Researcher: The target is a polymerase nucleotidyl transferase domain-containing protein from Hyphomicrobiales: MNVRPNHGVFAHENAALDAVVARLRDALDPREIWLFGSRARGESRADSDFDLLVVAKRGGVFGSDDYEMVDAPLNGSGVGCDIVPCSAEDFEDGAALPTSFVSRILREGRKLYDAGSP

The starting nanobody is: EVQLVESGGGLVQPGGSLRLSCAASGFTFPPFGMGWFRQAPGQEREFVALILIRYGFTDYSDSARGRFTISRDNAKNTVYLQMNSLKPEDTGVYFCAASSRLSHGSPRRYDYWGQGTQVTVSS

This is the structural model for those sequences.
Amino acid sequence: MNVRPNHGVFAHENAALDAVVARLRDALDPREIWLFGSRARGESRADSDFDLLVVAKRGGVFGSDDYEMVDAPLNGSGVGCDIVPCSAEDFEDGAALPTSFVSRILREGRKLYDAGSP
Amino acid sequence: EVQLVESGGGLVQPGGSLRLSCAASGFTFPPFGMGWFRQAPGQEREFVALILIRYGFTDYSDSARGRFTISRDNAKNTVYLQMNSLKPEDTGVYFCAASSRLSHGSPRRYDYWGQGTQVTVSS
Repeated sequence: MNVRPNHGVFAHENAALDAVVARLRDALDPREIWLFGSRARGESRADSDFDLLVVAKRGGVFGSDDYEMVDAPLNGSGVGCDIVPCSAEDFEDGAALPTSFVSRILREGRKLYDAGSP
Repeated sequence: EVQLVESGGGLVQPGGSLRLSCAASGFTFPPFGMGWFRQAPGQEREFVALILIRYGFTDYSDSARGRFTISRDNAKNTVYLQMNSLKPEDTGVYFCAASSRLSHGSPRRYDYWGQGTQVTVSS
């Protein structure tokens, strides 16, 4: 089977991820951005999407159900991403539960951005 | 309209097994997560198990871990709860629930609920 991205994936992977993080940061002012899934585990294929958890600041511009808002900054980028929005409250609640999906991301993921003191 | 319909409940002896089913319909897109909750008379609704559809991630309450297994059949748009080694304290009404957002073990994170199916574990 021949699966081909629009551009050579390896030529753009790190640059693509940096650009995605910059767009999300600038548009959404998030608290944190985490990479998770196959790419964080080192199990990805060249054509794999980036799985991203985007954590809002308290009182920030988005919440856990704002999928369109967190996807919009990537319109036209050509980079395949699955973005999971997460409010500060839901992130903290999840982090307090050792077996939660958030806790899995905290253990196995890679933090790509941290605003410092949200 | 979104509907979740549970089935498979019943009366079973301690140590027995039951398999609950939750048939989902009316979703435009698959929900982010689905879960099972239970409620005994006079008690709050309690988390049992969840599955995040896209990621295949599963989680369980401490009381369920090791005895219960949540799973999904994409062909029938159905979620299951296999319950083994049942105990009298597992007695209650079991509800299927679904969420459009990142979900944990909190009932308030689930937007859609079934009507429930009774599970009674008694000798």

Modeller: All structures and binding effects here are computed predictions, not laboratory measurements.

Researcher: Numbering each chain sequentially, take binder tyrosine 55 to histidine, in CDR2. Better, worse or a tie?

Modeller: Far worse, by prediction. Tyr55 rests against the target's Phe36, Val84 and Phe101, whereas the mutant has no reliable placement. Histidine is smaller and more polar, so it probably covers this hydrophobic patch poorly.

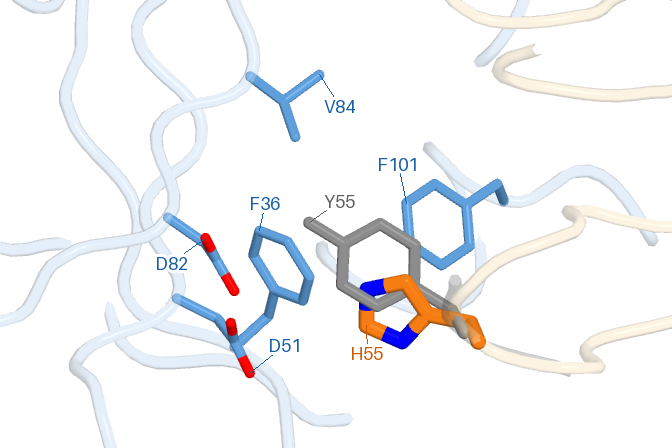
Tyrosine 55 (gray) to histidine (orange), overlaid on the earlier pose, with target residues including Phe36, Val84 and Phe101 in blue. Dashes in these pictures mark polar contacts in a single prediction; the text goes by what most predictions agree on, which may be fewer bonds.

Researcher: Does tyrosine 55 to isoleucine reduce binding?

Modeller: Yes, predicted binding falls sharply, and no convincing complex forms. Isoleucine is hydrophobic but short and branched, which suggests that the patch Tyr55 covers also requires reach or a flat ring.

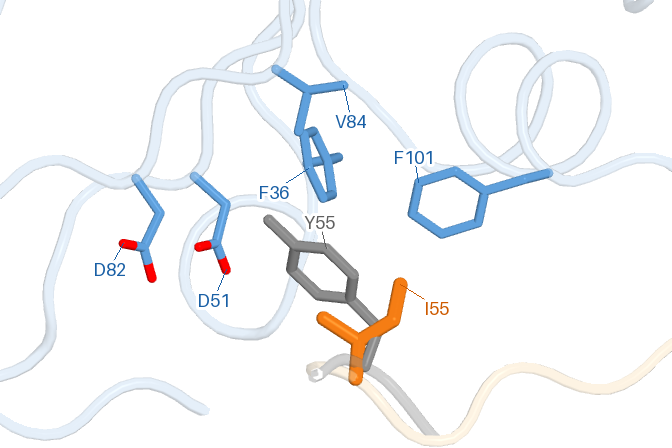
Tyrosine 55 to isoleucine, overlaid on the earlier pose beside target Phe36, Val84 and Phe101.

Researcher: Does arginine 54 to lysine in CDR2, with leucine 102 to isoleucine in CDR3, hurt binding?

Modeller: No, the pair is predicted to help, and this mutant becomes the incumbent. Lys54 keeps arginine's salt bridge to target Asp82. Where Leu102 touched target Phe101, Ile102 also reaches Val84 and Val102. Binder Ser100 gains a hydrogen bond to target Asp65 and, through its backbone, another to Tyr67, while binder Arg101 loses contact with Asp65. A snugger hydrophobic fit may explain the gain, but neither substitution can be credited alone.

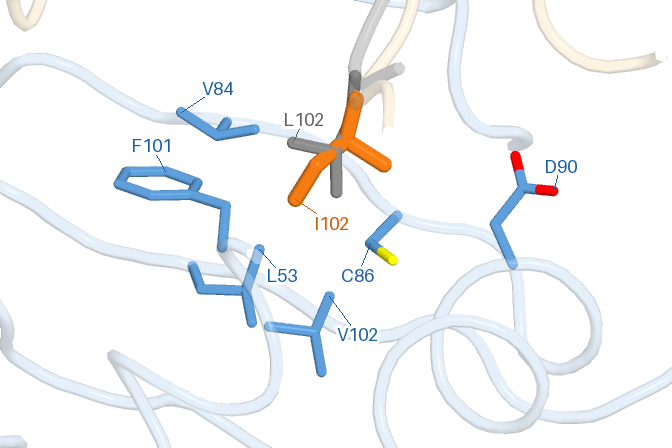
Leucine 102 to isoleucine, with target Val84, Cys86, Phe101 and Val102.

Researcher: Is tyrosine 55 to phenylalanine, with phenylalanine 57 to tyrosine, likely to hurt the interaction?

Modeller: Yes, it likely hurts badly. In the incumbent, Tyr55 covers its hydrophobic patch and its CDR2 neighbour Phe57 lies against target Ser100, Phe101 and Arg104. The mutant keeps both rings yet cannot be placed reliably. Removing one hydroxyl, adding the other, or both could be responsible.

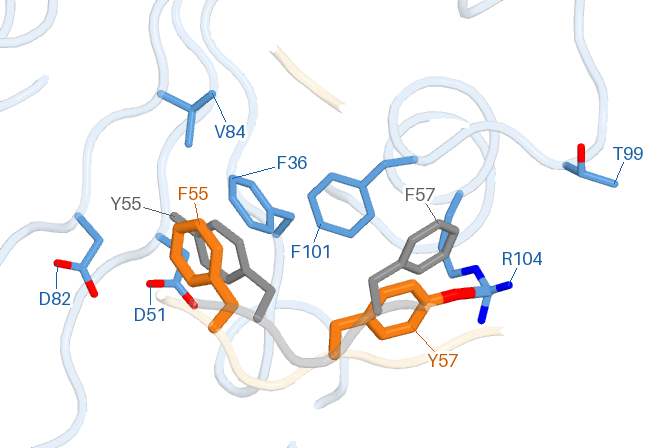
Tyrosine 55 to phenylalanine and phenylalanine 57 to tyrosine, with target Phe36, Val84, Phe101 and Arg104.

Researcher: How would you tag serine 106 to asparagine, in CDR3: better, worse or tie?

Modeller: Better in the prediction, so it is carried forward. Neither polar side chain touches the target consistently, and binder Ser100 loses its hydrogen bond to target Asp65. The contacts do not explain this gain.

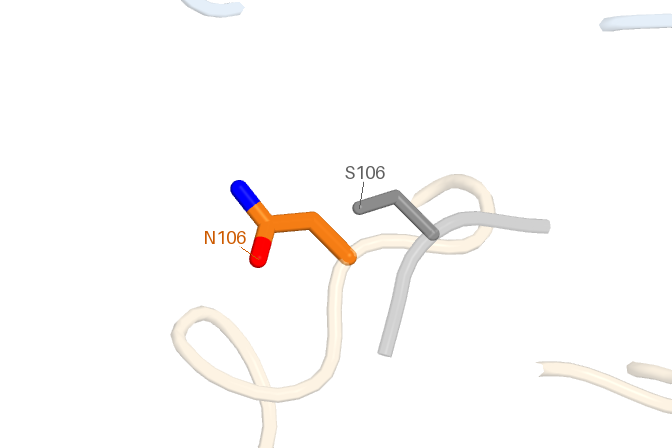
Serine 106 to asparagine, with no target residue near enough to show.

Researcher: Does phenylalanine 32 to valine in CDR1, with phenylalanine 57 to aspartate, reduce binding?

Modeller: Yes, modelled binding drops steeply. Phe32 sat against target Val84 and Phe57 against the surface around target Phe101, but the mutant's position is uncertain. Valine offers less surface and aspartate is costly to bury, even near target Arg104, so either could contribute.

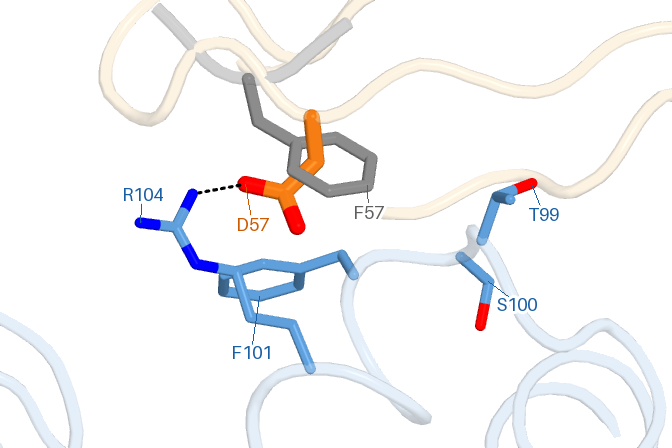
Phenylalanine 57 to aspartate, with target Thr99, Ser100, Phe101 and Arg104.

Researcher: Does serine 100 to glycine, in the binder's CDR3, hurt binding?

Modeller: No, predicted binding is essentially unchanged. The hydrogen bond to target Tyr67 uses the binder's backbone and survives, which probably makes the side chain dispensable. The incumbent keeps serine.

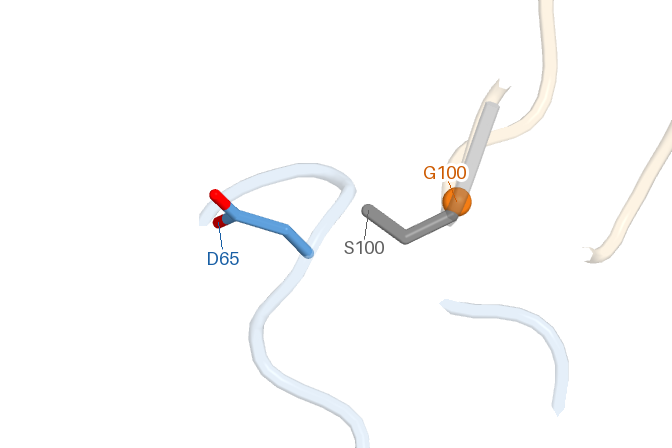
Binder serine 100 to glycine, with target Asp65.

Researcher: Is serine 103 to valine, also in CDR3, likely to hurt the interaction?

Modeller: No, it is actually expected to help, and it joins the incumbent. Neither residue makes a lasting target contact, so the interface offers no explanation. Branched valine might restrict the loop's motion, but that is conjecture.

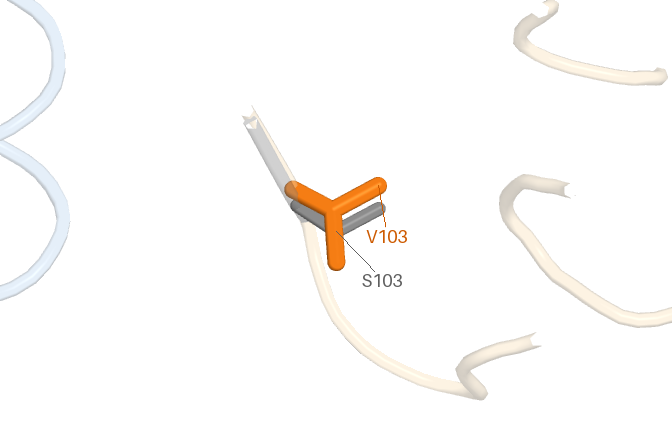
Serine 103 to valine, with no target residue close enough to draw.

Researcher: Better, worse or tie for phenylalanine 32 to tyrosine with phenylalanine 57 to asparagine?

Modeller: Much worse, as computed. No dependable arrangement replaces the contacts of Phe32 with target Val84 and of Phe57 around target Phe101. Small, polar asparagine seems a poor replacement for a ring, though the new hydroxyl at binder position 32 may also cost something.

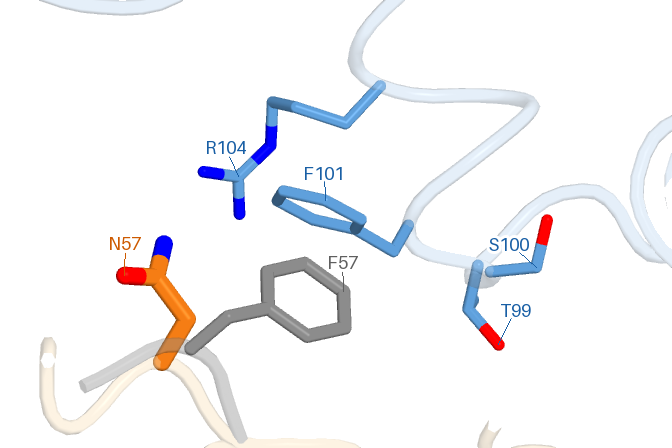
Phenylalanine 57 to asparagine, overlaid on the earlier pose beside target Ser100, Phe101 and Arg104.

Researcher: Does tyrosine 55 to histidine reduce binding in the current incumbent?

Modeller: Yes, the predicted loss is again large. Tyr55 still meets target Phe36, Val84 and Phe101, and histidine again leaves no credible complex. The gains elsewhere apparently cannot compensate.

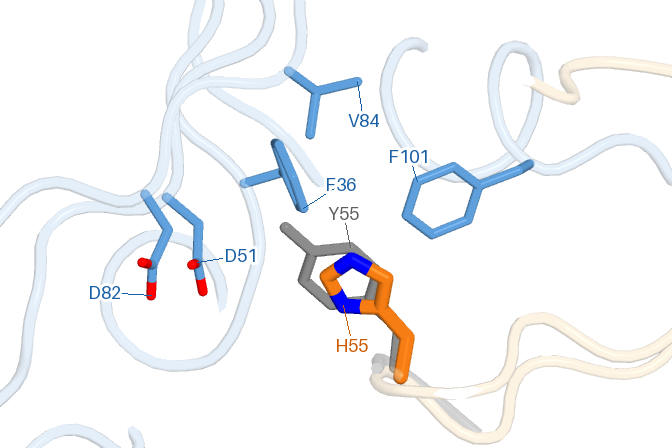
Tyrosine 55 to histidine, superimposed on the earlier pose with target Phe36, Val84 and Phe101.

Researcher: Does glycine 33 to threonine in CDR1, with glycine 105 to isoleucine in CDR3, hurt binding?

Modeller: No, modelled binding improves, and both substitutions are kept. Gly105 only grazed target Leu97, whereas Ile105 settles against it. Binder position 33 has no persistent contact before or after. The added packing may help, as may stiffening either loop by replacing glycine, but the effects cannot be separated.

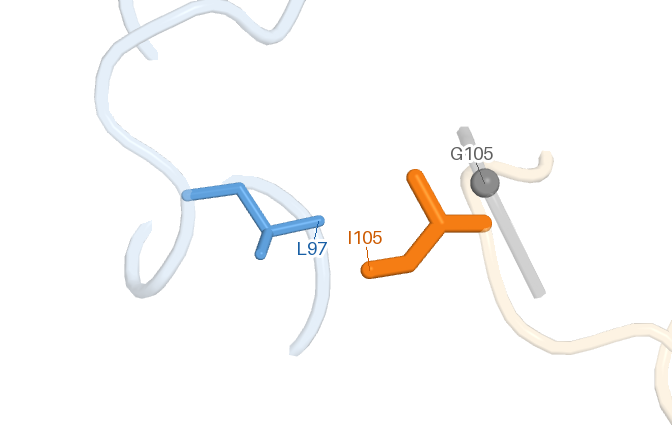
Glycine 105 to isoleucine, with target Leu97.

Researcher: Is phenylalanine 32 to asparagine, with phenylalanine 57 to leucine, likely to hurt the interaction?

Modeller: Yes, severe harm is expected. The rings that met target Val84 and Phe101 are gone, and the mutant finds no trustworthy position. Leucine stays hydrophobic but lacks a flat face, while asparagine brings polarity to a nonpolar contact. Either might be the cause.

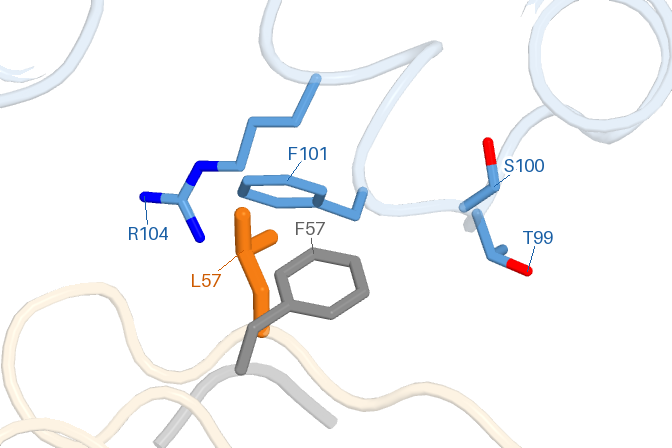
Phenylalanine 57 to leucine, with target Thr99, Ser100, Phe101 and Arg104.

Researcher: Which tag fits arginine 109 to histidine, in CDR3: better, worse or tie?

Modeller: Worse, by prediction. Arg109 forms a salt bridge with target Asp90, while His109 only brushes Asp93. Histidine is shorter and mostly neutral, so it probably suits this acidic spot less well. Binder Arg101 picks up a bridge to Asp90 but gives up its contact with target Asp65. Arg109 stays.

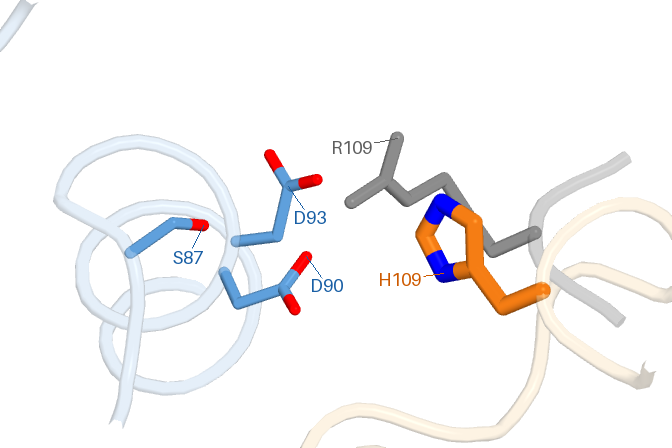
Arginine 109 to histidine, with target Ser87, Asp90 and Asp93.

Researcher: Does tyrosine 55 to arginine, with histidine 104 to tyrosine in CDR3, reduce binding?

Modeller: Yes, computed binding is far poorer, with no reliable complex. In the incumbent, His104 hydrogen-bonds to the backbone of target Asp90 and Gly94 and nestles against Asp93, Gly94 and Leu97. Bulkier tyrosine may not fit there, and Arg55 would bring charge to the hydrophobic patch. Since other replacements of Tyr55 are damaging alone, this says little about binder position 104.

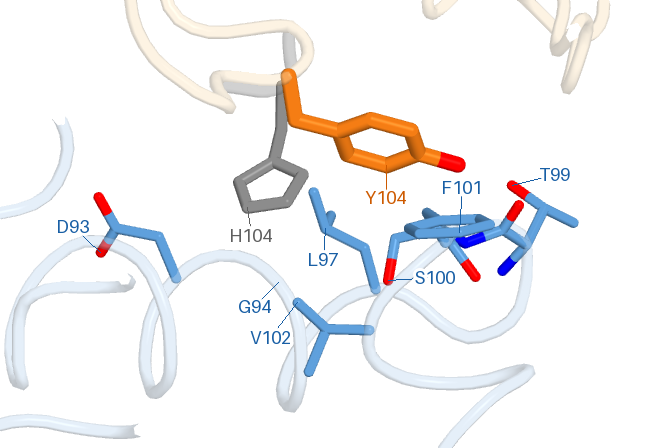
Histidine 104 to tyrosine, overlaid on the earlier pose beside target Asp93, Gly94 and Leu97.

Researcher: Does isoleucine 105 to asparagine hurt binding?

Modeller: No, predicted binding stays about the same, and the incumbent keeps isoleucine. Both side chains lie against target Leu97, suggesting that this CDR3 contact does not need a hydrophobic residue.

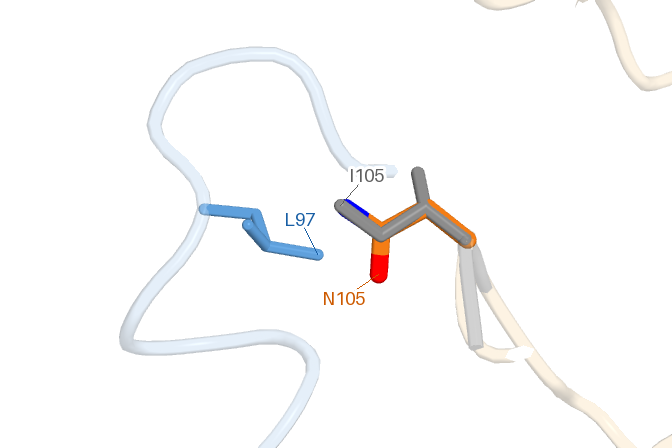
Isoleucine 105 to asparagine, with target Leu97.

Researcher: Which design ranks best overall?

Modeller: The one carrying Thr33, Lys54, Ile102, Val103, Ile105 and Asn106. It has a confidently modelled interface and is predicted to bind far better than the start. Its sequence is: EVQLVESGGGLVQPGGSLRLSCAASGFTFPPFTMGWFRQAPGQEREFVALILIKYGFTDYSDSARGRFTISRDNAKNTVYLQMNSLKPEDTGVYFCAASSRIVHINPRRYDYWGQGTQVTVSS

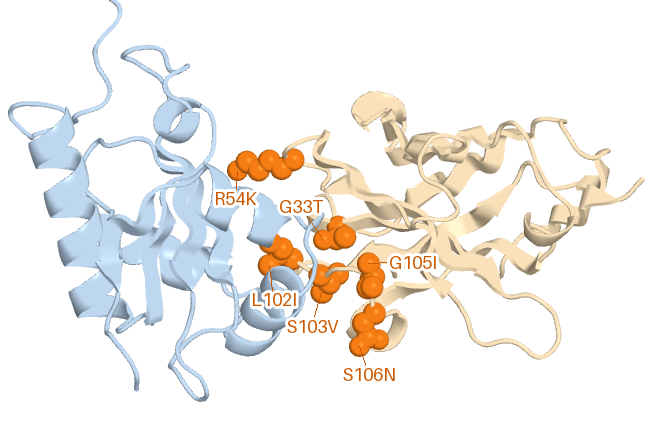
The final complex, with the target pale blue, the binder pale orange and side chains that differ from the start as orange spheres.

Researcher: What does this target want from a binder?

Modeller: The predictions favor aromatic rings on the hydrophobic surface formed by target Phe36, Val84 and Phe101. Binder Tyr55 has the clearest support. Phe32 and Phe57 also look important, though they change only in paired substitutions. Binder Leu52 adds packing against target Phe101, and Ile102 meets target Cys86 in the final model.

Around that core, they favor long, positive side chains at binder positions 54 and 109, facing target Asp82 and Asp90. The best design also keeps hydrogen bonds from Asp59 to target Thr99, from His104 to the target backbone, and from the backbone of its Ser100 to target Tyr67. Binder position 100 accepts glycine and 105 accepts asparagine, while Val103 and Asn106 are favored without steady contacts.

The predictions argue against replacing Tyr55, changing Phe32 and Phe57 together, or trading Arg109 for histidine.